Biochemist: Which surface of the target does this nanobody cover?

Structural biologist: It covers a helix, the neighbouring strands and their connecting loops on a polyhydroxyalkanoic acid system protein from Gammaproteobacteria. All the structures and effects on binding here are computed predictions, not measurements.

Biochemist: The target sequence is: MTDEFASIVLGDEYDAVLRNALHIVLFRLGAVGIDKSWAVGGSQEIKVAEVELMGGKVKIESETFVGLTIFGPQFIVDEIADKVRQELSL

The starting nanobody is: EVQLLESGGGEVQPGGSLRLSCAASGFTLGRYAMSWYRQAPGKQREWVSVITSDGGTYYAESVKGRFTISRDNAKNTLYLQMSSLRAEDTAVYYCVRADFGPGSPRLDVVNYWGQGTLVTVKP

Numbering runs sequentially along each chain, without an antibody scheme. The best design so far is our reference. Is Tyr32→Val/Ala98→Val an upgrade over the start?

Structural biologist: No, it's a large predicted downgrade. Binder Tyr32 normally rests against target Phe27, and Ala98 against target Val32. The mutant cannot be placed reliably, so I can't separate losing the aromatic ring from adding bulk at 98.

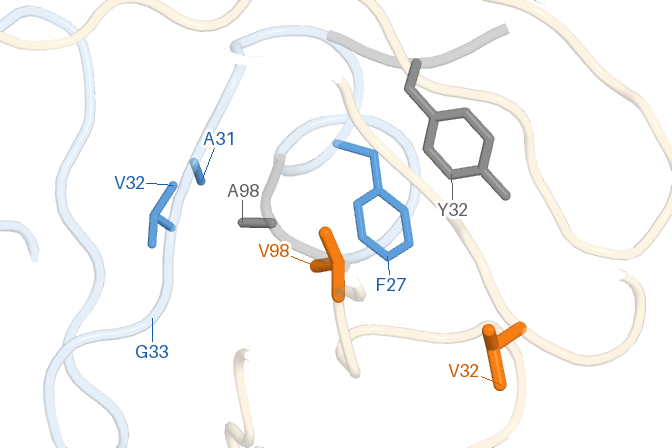
Tyr32→Val/Ala98→Val near target Phe27 and Val32, with old side chains gray, new ones orange and target residues blue. The close-ups each come from a single predicted structure, whose polar contacts are dashed; the text goes by what most predictions agree on, which may be fewer bonds.

Biochemist: Does Ser53→Thr/Gly101→Ser make it a weaker binder?

Structural biologist: It's predicted to be stronger, in fact, and becomes the reference. In CDR2, Thr53 keeps the backbone-to-backbone hydrogen bond with target Arg28 and adds packing against it. In CDR3, Ser101 only grazes target His23, as glycine does. Threonine's extra methyl plausibly helps, though neither mutation is isolated.

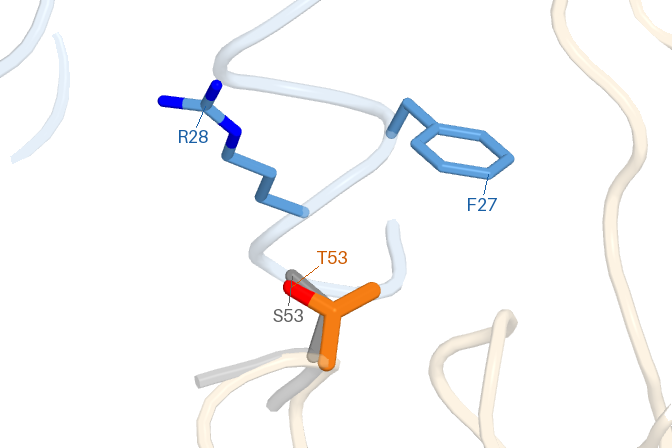
Ser53→Thr beside target Phe27 and Arg28.

Biochemist: Does Asn111→His hold the target more tightly?

Structural biologist: Seemingly not; its modelled grip loosens. Asn111 in CDR3 hydrogen-bonds to the backbone of target Gly33, in a strand. Histidine leans on target Val32 instead, and the bond from binder Tyr37 to target Glu52 also disappears. The small amide appears better suited to that backbone.

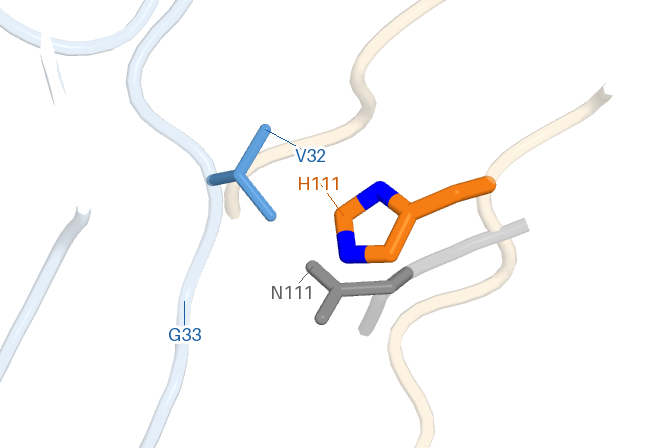
Asn111→His beside target Val32 and Gly33.

Biochemist: Claim: Phe100→Val binds better than the reference. Agree or disagree?

Structural biologist: Disagree; the prediction is about equal. The CDR3 phenylalanine touches target Leu26, Phe27, Ala31 and Val51, while valine meets His23 and Phe27 on the target helix. A smaller hydrophobic residue apparently suffices, but we keep Phe100.

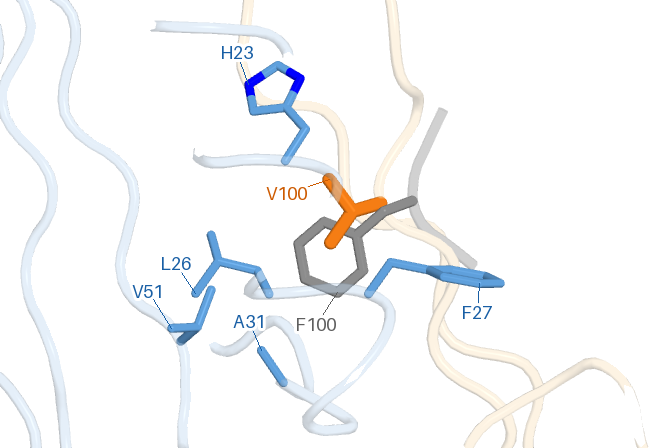
Phe100→Val among target His23, Leu26, Phe27, Ala31 and Val51.

Biochemist: With Ala33→Ser, would the binder hold on more firmly?

Structural biologist: No, less firmly, by prediction. Ala33 in CDR1 lightly brushes the target from Phe27 to Gly30. Serine bonds to the backbone of target Arg28, but binder Thr53 loses its own bond there, and Leu107 leaves target Ala49. The new hydrogen bond may come at the old one's expense.

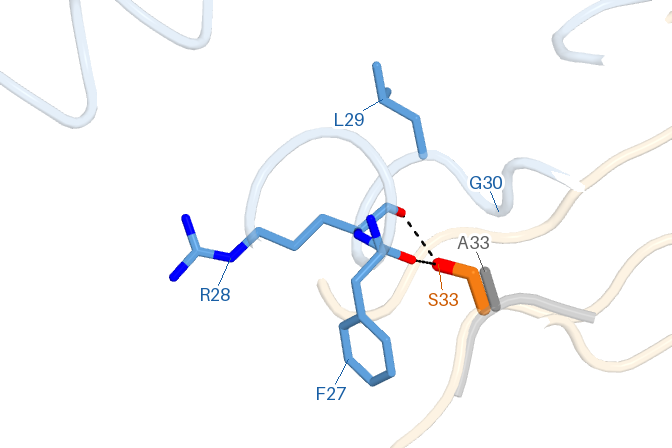
Ala33→Ser beside target Phe27, Arg28, Leu29 and Gly30.

Biochemist: Is Arg106→His/Asn111→Ser an upgrade?

Structural biologist: No, it's a computed downgrade. Arg106 in CDR3 skims target His23 and Lys47, whereas histidine settles against target Ala39. Ser111 lacks asparagine's bond to target Gly33, perhaps being too short. That echoes Asn111→His, although either mutation could contribute.

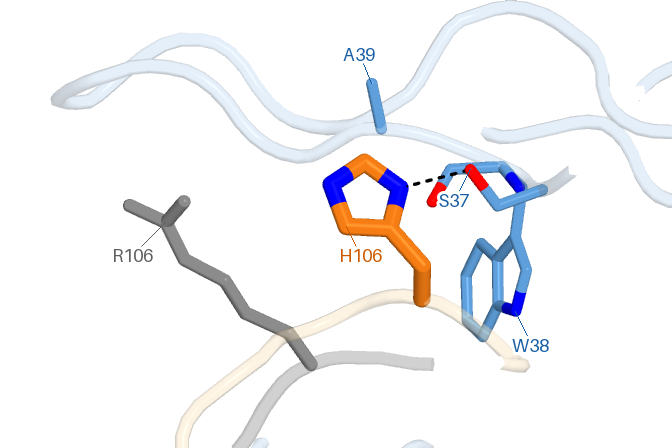
Arg106→His near target Ser37, Trp38 and Ala39, with the old binder laid onto the new pose.

Biochemist: Does Thr53→Trp/Tyr58→Leu weaken binding?

Structural biologist: Yes, predicted binding is far weaker, with no dependable arrangement of the complex. In the reference, CDR2 sets Thr53 against target Arg28 and Tyr58 against target Met54. Tryptophan may be too bulky where the backbones meet, but this pair alone can't establish that.

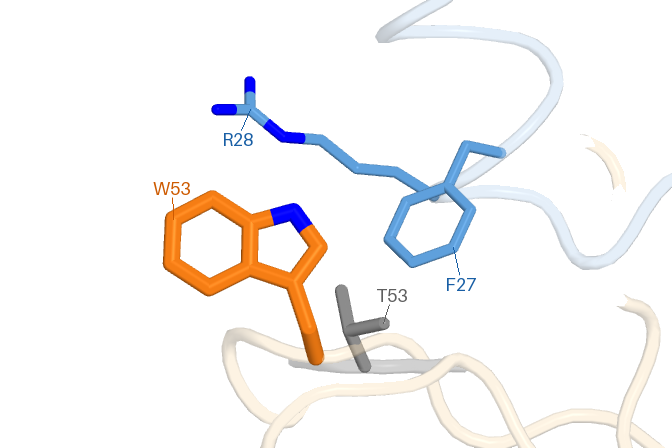
Thr53→Trp beside target Phe27 and Arg28.

Biochemist: Does Tyr32→His/Tyr58→Glu/Phe100→Leu grip more tightly?

Structural biologist: Seemingly not; the predicted hold is looser. Binder His32 still meets target Phe27, and Glu58 target Met54, while Leu100 retains only target Leu26. Since valine is tolerated at 100, I suspect the more polar residues facing hydrophobic partners, though the effects are entangled.

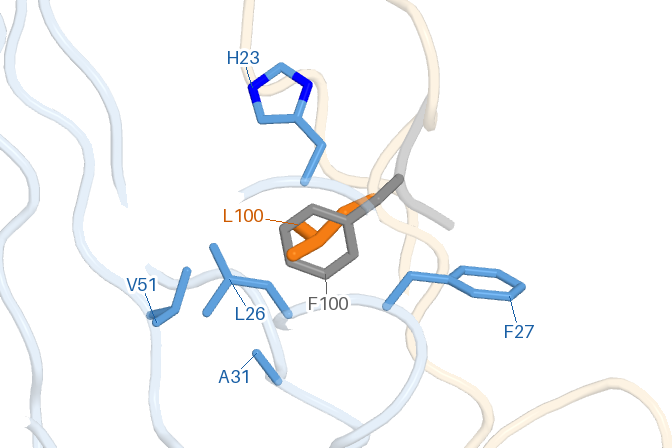
Phe100→Leu near target Leu26, Phe27, Ala31 and Val51.

Biochemist: Suppose I claim Asn111→Val beats the reference. Do you agree?

Structural biologist: I disagree; it's expected to bind worse. Valine contacts target Val32, but its side chain cannot hydrogen-bond to target Gly33. Binder Phe100 also loses target Ala31 and Val51, and a new bond from binder Tyr58 to target Glu79 apparently doesn't compensate.

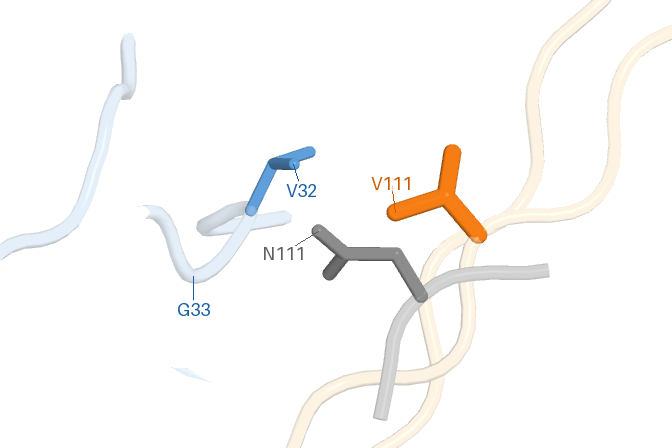
Asn111→Val beside target Val32 and Gly33.

Biochemist: Would Leu107→Thr give a firmer hold?

Structural biologist: No, a less firm one in the model. Leu107 in CDR3 lies against target His23 and Ala49, while threonine finds no lasting partner. The shorter, more polar side chain probably can't span that space between helix and strand.

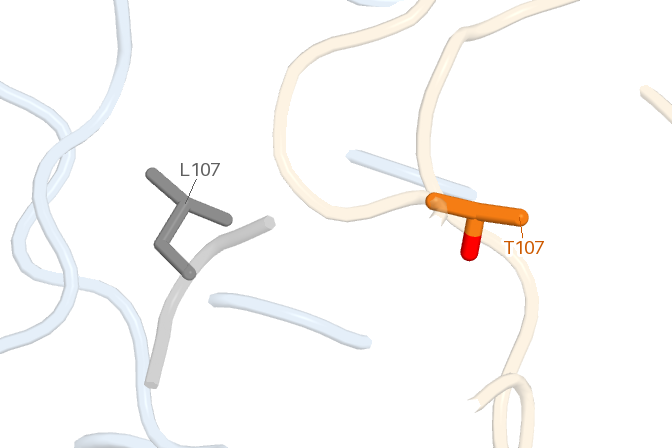
Leu107→Thr, with the old binder laid onto the new pose and no target residue near enough to draw.

Biochemist: Is Val109→Phe an upgrade over the reference?

Structural biologist: Yes, it's a predicted upgrade, and we carry it forward. Valine at this CDR3 position reaches only target Gly33, while phenylalanine extends along the target strand over Gly33, Ile34, Asp35 and Lys36. Glycine has no side chain in the way, which likely lets a broad ring lie close.

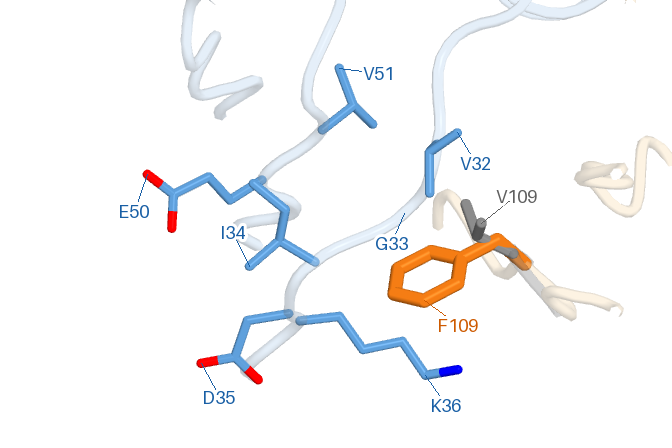
Val109→Phe alongside target Gly33, Ile34, Asp35 and Lys36.

Biochemist: Can you tell me whether Val50→Tyr/Ala98→Arg/Asp99→Tyr makes a weaker binder?

Structural biologist: Yes, much weaker by prediction, and without a trustworthy pose. In the reference, Val50 brushes target Leu29 and Gly30, Ala98 sits on target Val32, and Asp99 skims target Phe27. All three side chains grow, so crowding is plausible, but there are no contacts to confirm it.

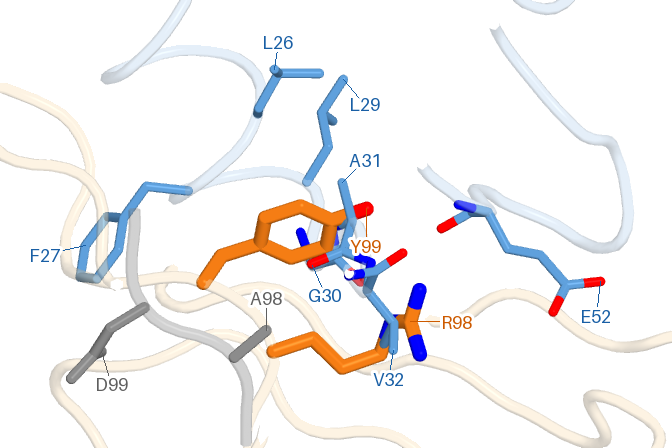
Ala98→Arg/Asp99→Tyr near target Phe27, Gly30 and Val32, with the mutant laid onto the earlier design's pose.

Biochemist: Does Tyr58→Leu/Ser101→Arg hold on more tightly?

Structural biologist: Seemingly not; its computed grip stays similar, so the reference stands. Binder Leu58 preserves the contact with target Met54, and Arg101 uses its backbone to bond to target His23, which serine only grazes. Tolerance of leucine here points toward Trp53 as the trouble in Thr53→Trp/Tyr58→Leu.

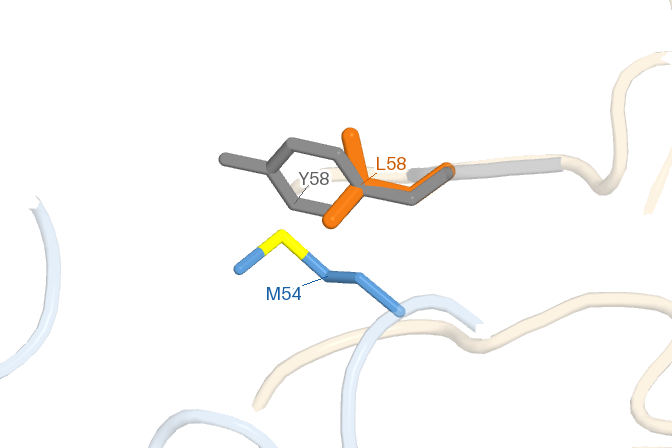
Tyr58→Leu beside target Met54.

Biochemist: Claim: Ala98→Gly is a better binder. Agree or disagree?

Structural biologist: Disagree; it's modelled as about equal, and alanine stays. Removing the methyl leaves only a light touch on target Ala31 and Val32. Meanwhile binder Phe100 trades target Ala31 for Ala49 and Ile60, so rearrangement of the loop may offset the loss.

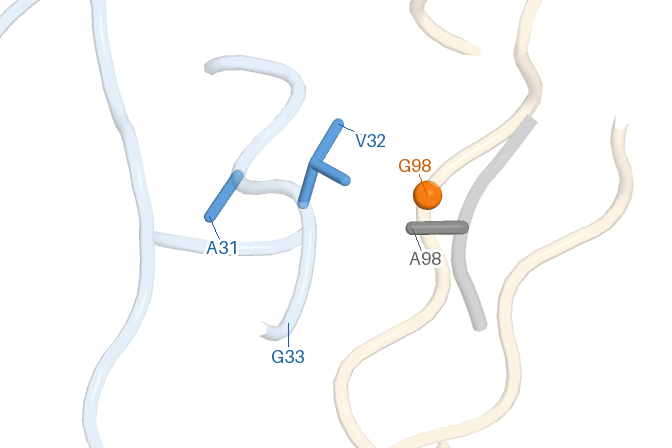
Ala98→Gly beside target Ala31, Val32 and Gly33.

Biochemist: With Ala98→Gly/Asp99→Val/Arg106→Trp, would it hold more firmly?

Structural biologist: Yes, more firmly in the prediction, and this becomes the reference. Where Asp99 hardly reaches the target, Val99 forms a backbone-to-backbone bond with target Ala31 and rests on target Val32. Arg106 lies against target Lys47, but tryptophan nestles among target Arg19, His23, Ser62 and Leu68, hydrogen-bonding to Ser62 and making a backbone bond to Lys47. Its large ring seems to fill the space between helix and sheet. Gly98 has little contact and is neutral alone, so the gain probably involves the other mutations, though glycine could help the loop accommodate them.

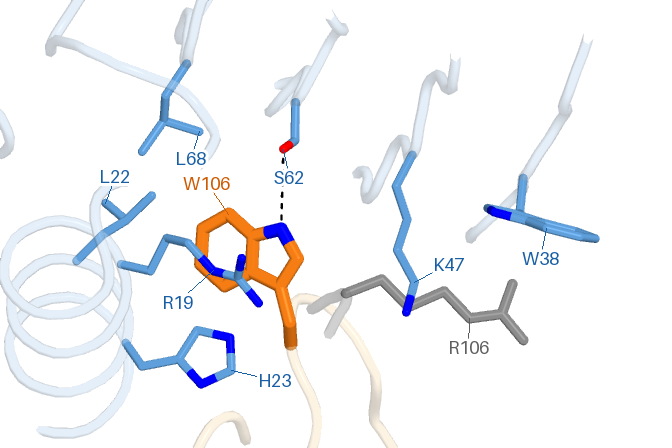
Arg106→Trp among target Arg19, His23, Lys47, Ser62 and Leu68.

Biochemist: Is Thr52→Trp/Val96→Trp/Phe109→Leu an upgrade?

Structural biologist: No, it's a predicted downgrade. Binder Trp52 keeps target Leu29, adding a bond to its backbone and contact with target Met54, while Trp96 stays on target Val32. Leu109 still follows the strand but lacks the backbone bond to target Lys36, and binder Trp106 loses its bonds to target Lys47 and Ser62. Those losses may outweigh the gains, but I can't blame a single mutation.

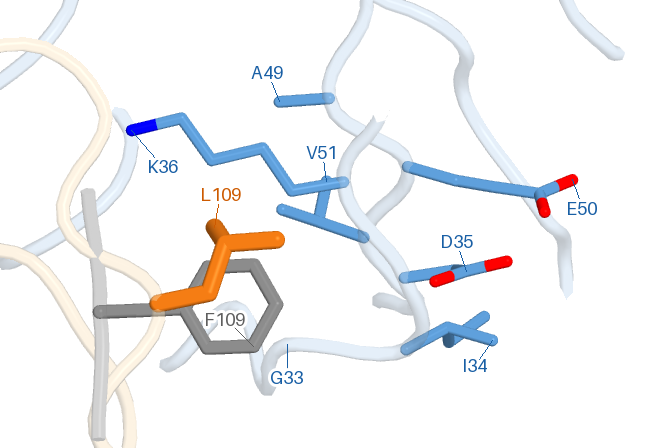
Phe109→Leu near target Gly33, Asp35, Lys36 and Ala49.

Biochemist: Does Gly98→Lys/Phe100→Gln/Phe109→Asp weaken the binder?

Structural biologist: Yes, it's computed to be far weaker, and no credible docking emerges. Binder Phe100 normally meets target His23, Leu26 and Val51, and Phe109 covers the strand. Replacing both rings with polar groups, while putting a long lysine near target Gly30 and Ala31, plausibly removes packing and adds crowding.

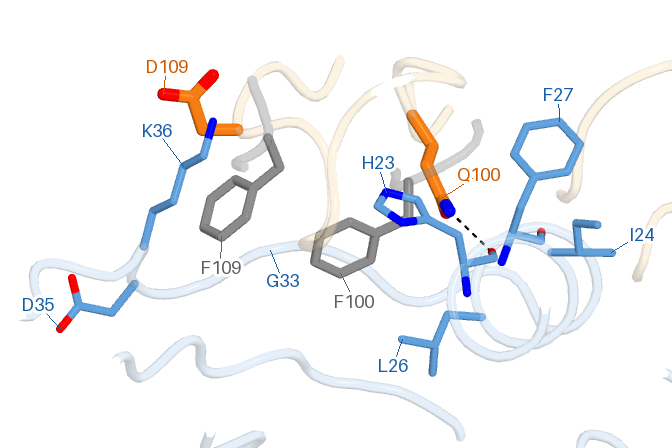
Phe100→Gln/Phe109→Asp near target His23, Leu26, Gly33 and Lys36.

Biochemist: Which design ranks highest overall?

Structural biologist: The one carrying Ser53→Thr/Ala98→Gly/Asp99→Val/Gly101→Ser/Arg106→Trp/Val109→Phe. Its predicted binding is far better than the start's, and its interface is confidently modelled.

Its sequence is: EVQLLESGGGEVQPGGSLRLSCAASGFTLGRYAMSWYRQAPGKQREWVSVITTDGGTYYAESVKGRFTISRDNAKNTLYLQMSSLRAEDTAVYYCVRGVFSPGSPWLDFVNYWGQGTLVTVKP

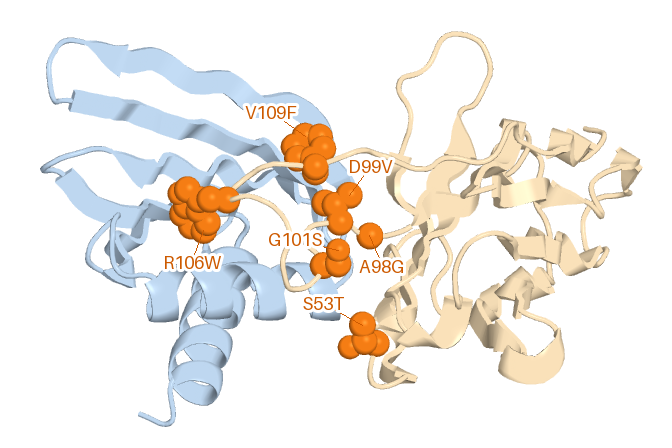
The whole final complex, with the target pale blue, the binder pale orange and side chains that differ from the start as orange spheres.

Biochemist: So what does this target want from a binder?

Structural biologist: The predictions favor a CDR3 that spreads hydrophobic side chains across helix and sheet. That means tryptophan at 106 by target His23 and Ser62, leucine at 107 by target Ala49, and phenylalanine at 109 over target Gly33. Position 100 accepts phenylalanine or valine.

They also favor hydrogen bonds to the target's backbone, from binder Thr53 to Arg28, Val99 to Ala31 and Asn111 to Gly33. Around these, binder Tyr32 covers target Phe27, and tyrosine or leucine at 58 covers target Met54. Framework Tyr37 and Trp47 meet target Glu52 and Met54 respectively, though no mutant probes them.

The predictions argue against replacing Asn111, putting threonine at 107 or adding a hydroxyl at 33. More tentatively, since the evidence comes from combined mutations, they favor keeping 53 and 98 small and avoiding polar replacements for the binder's aromatic contacts.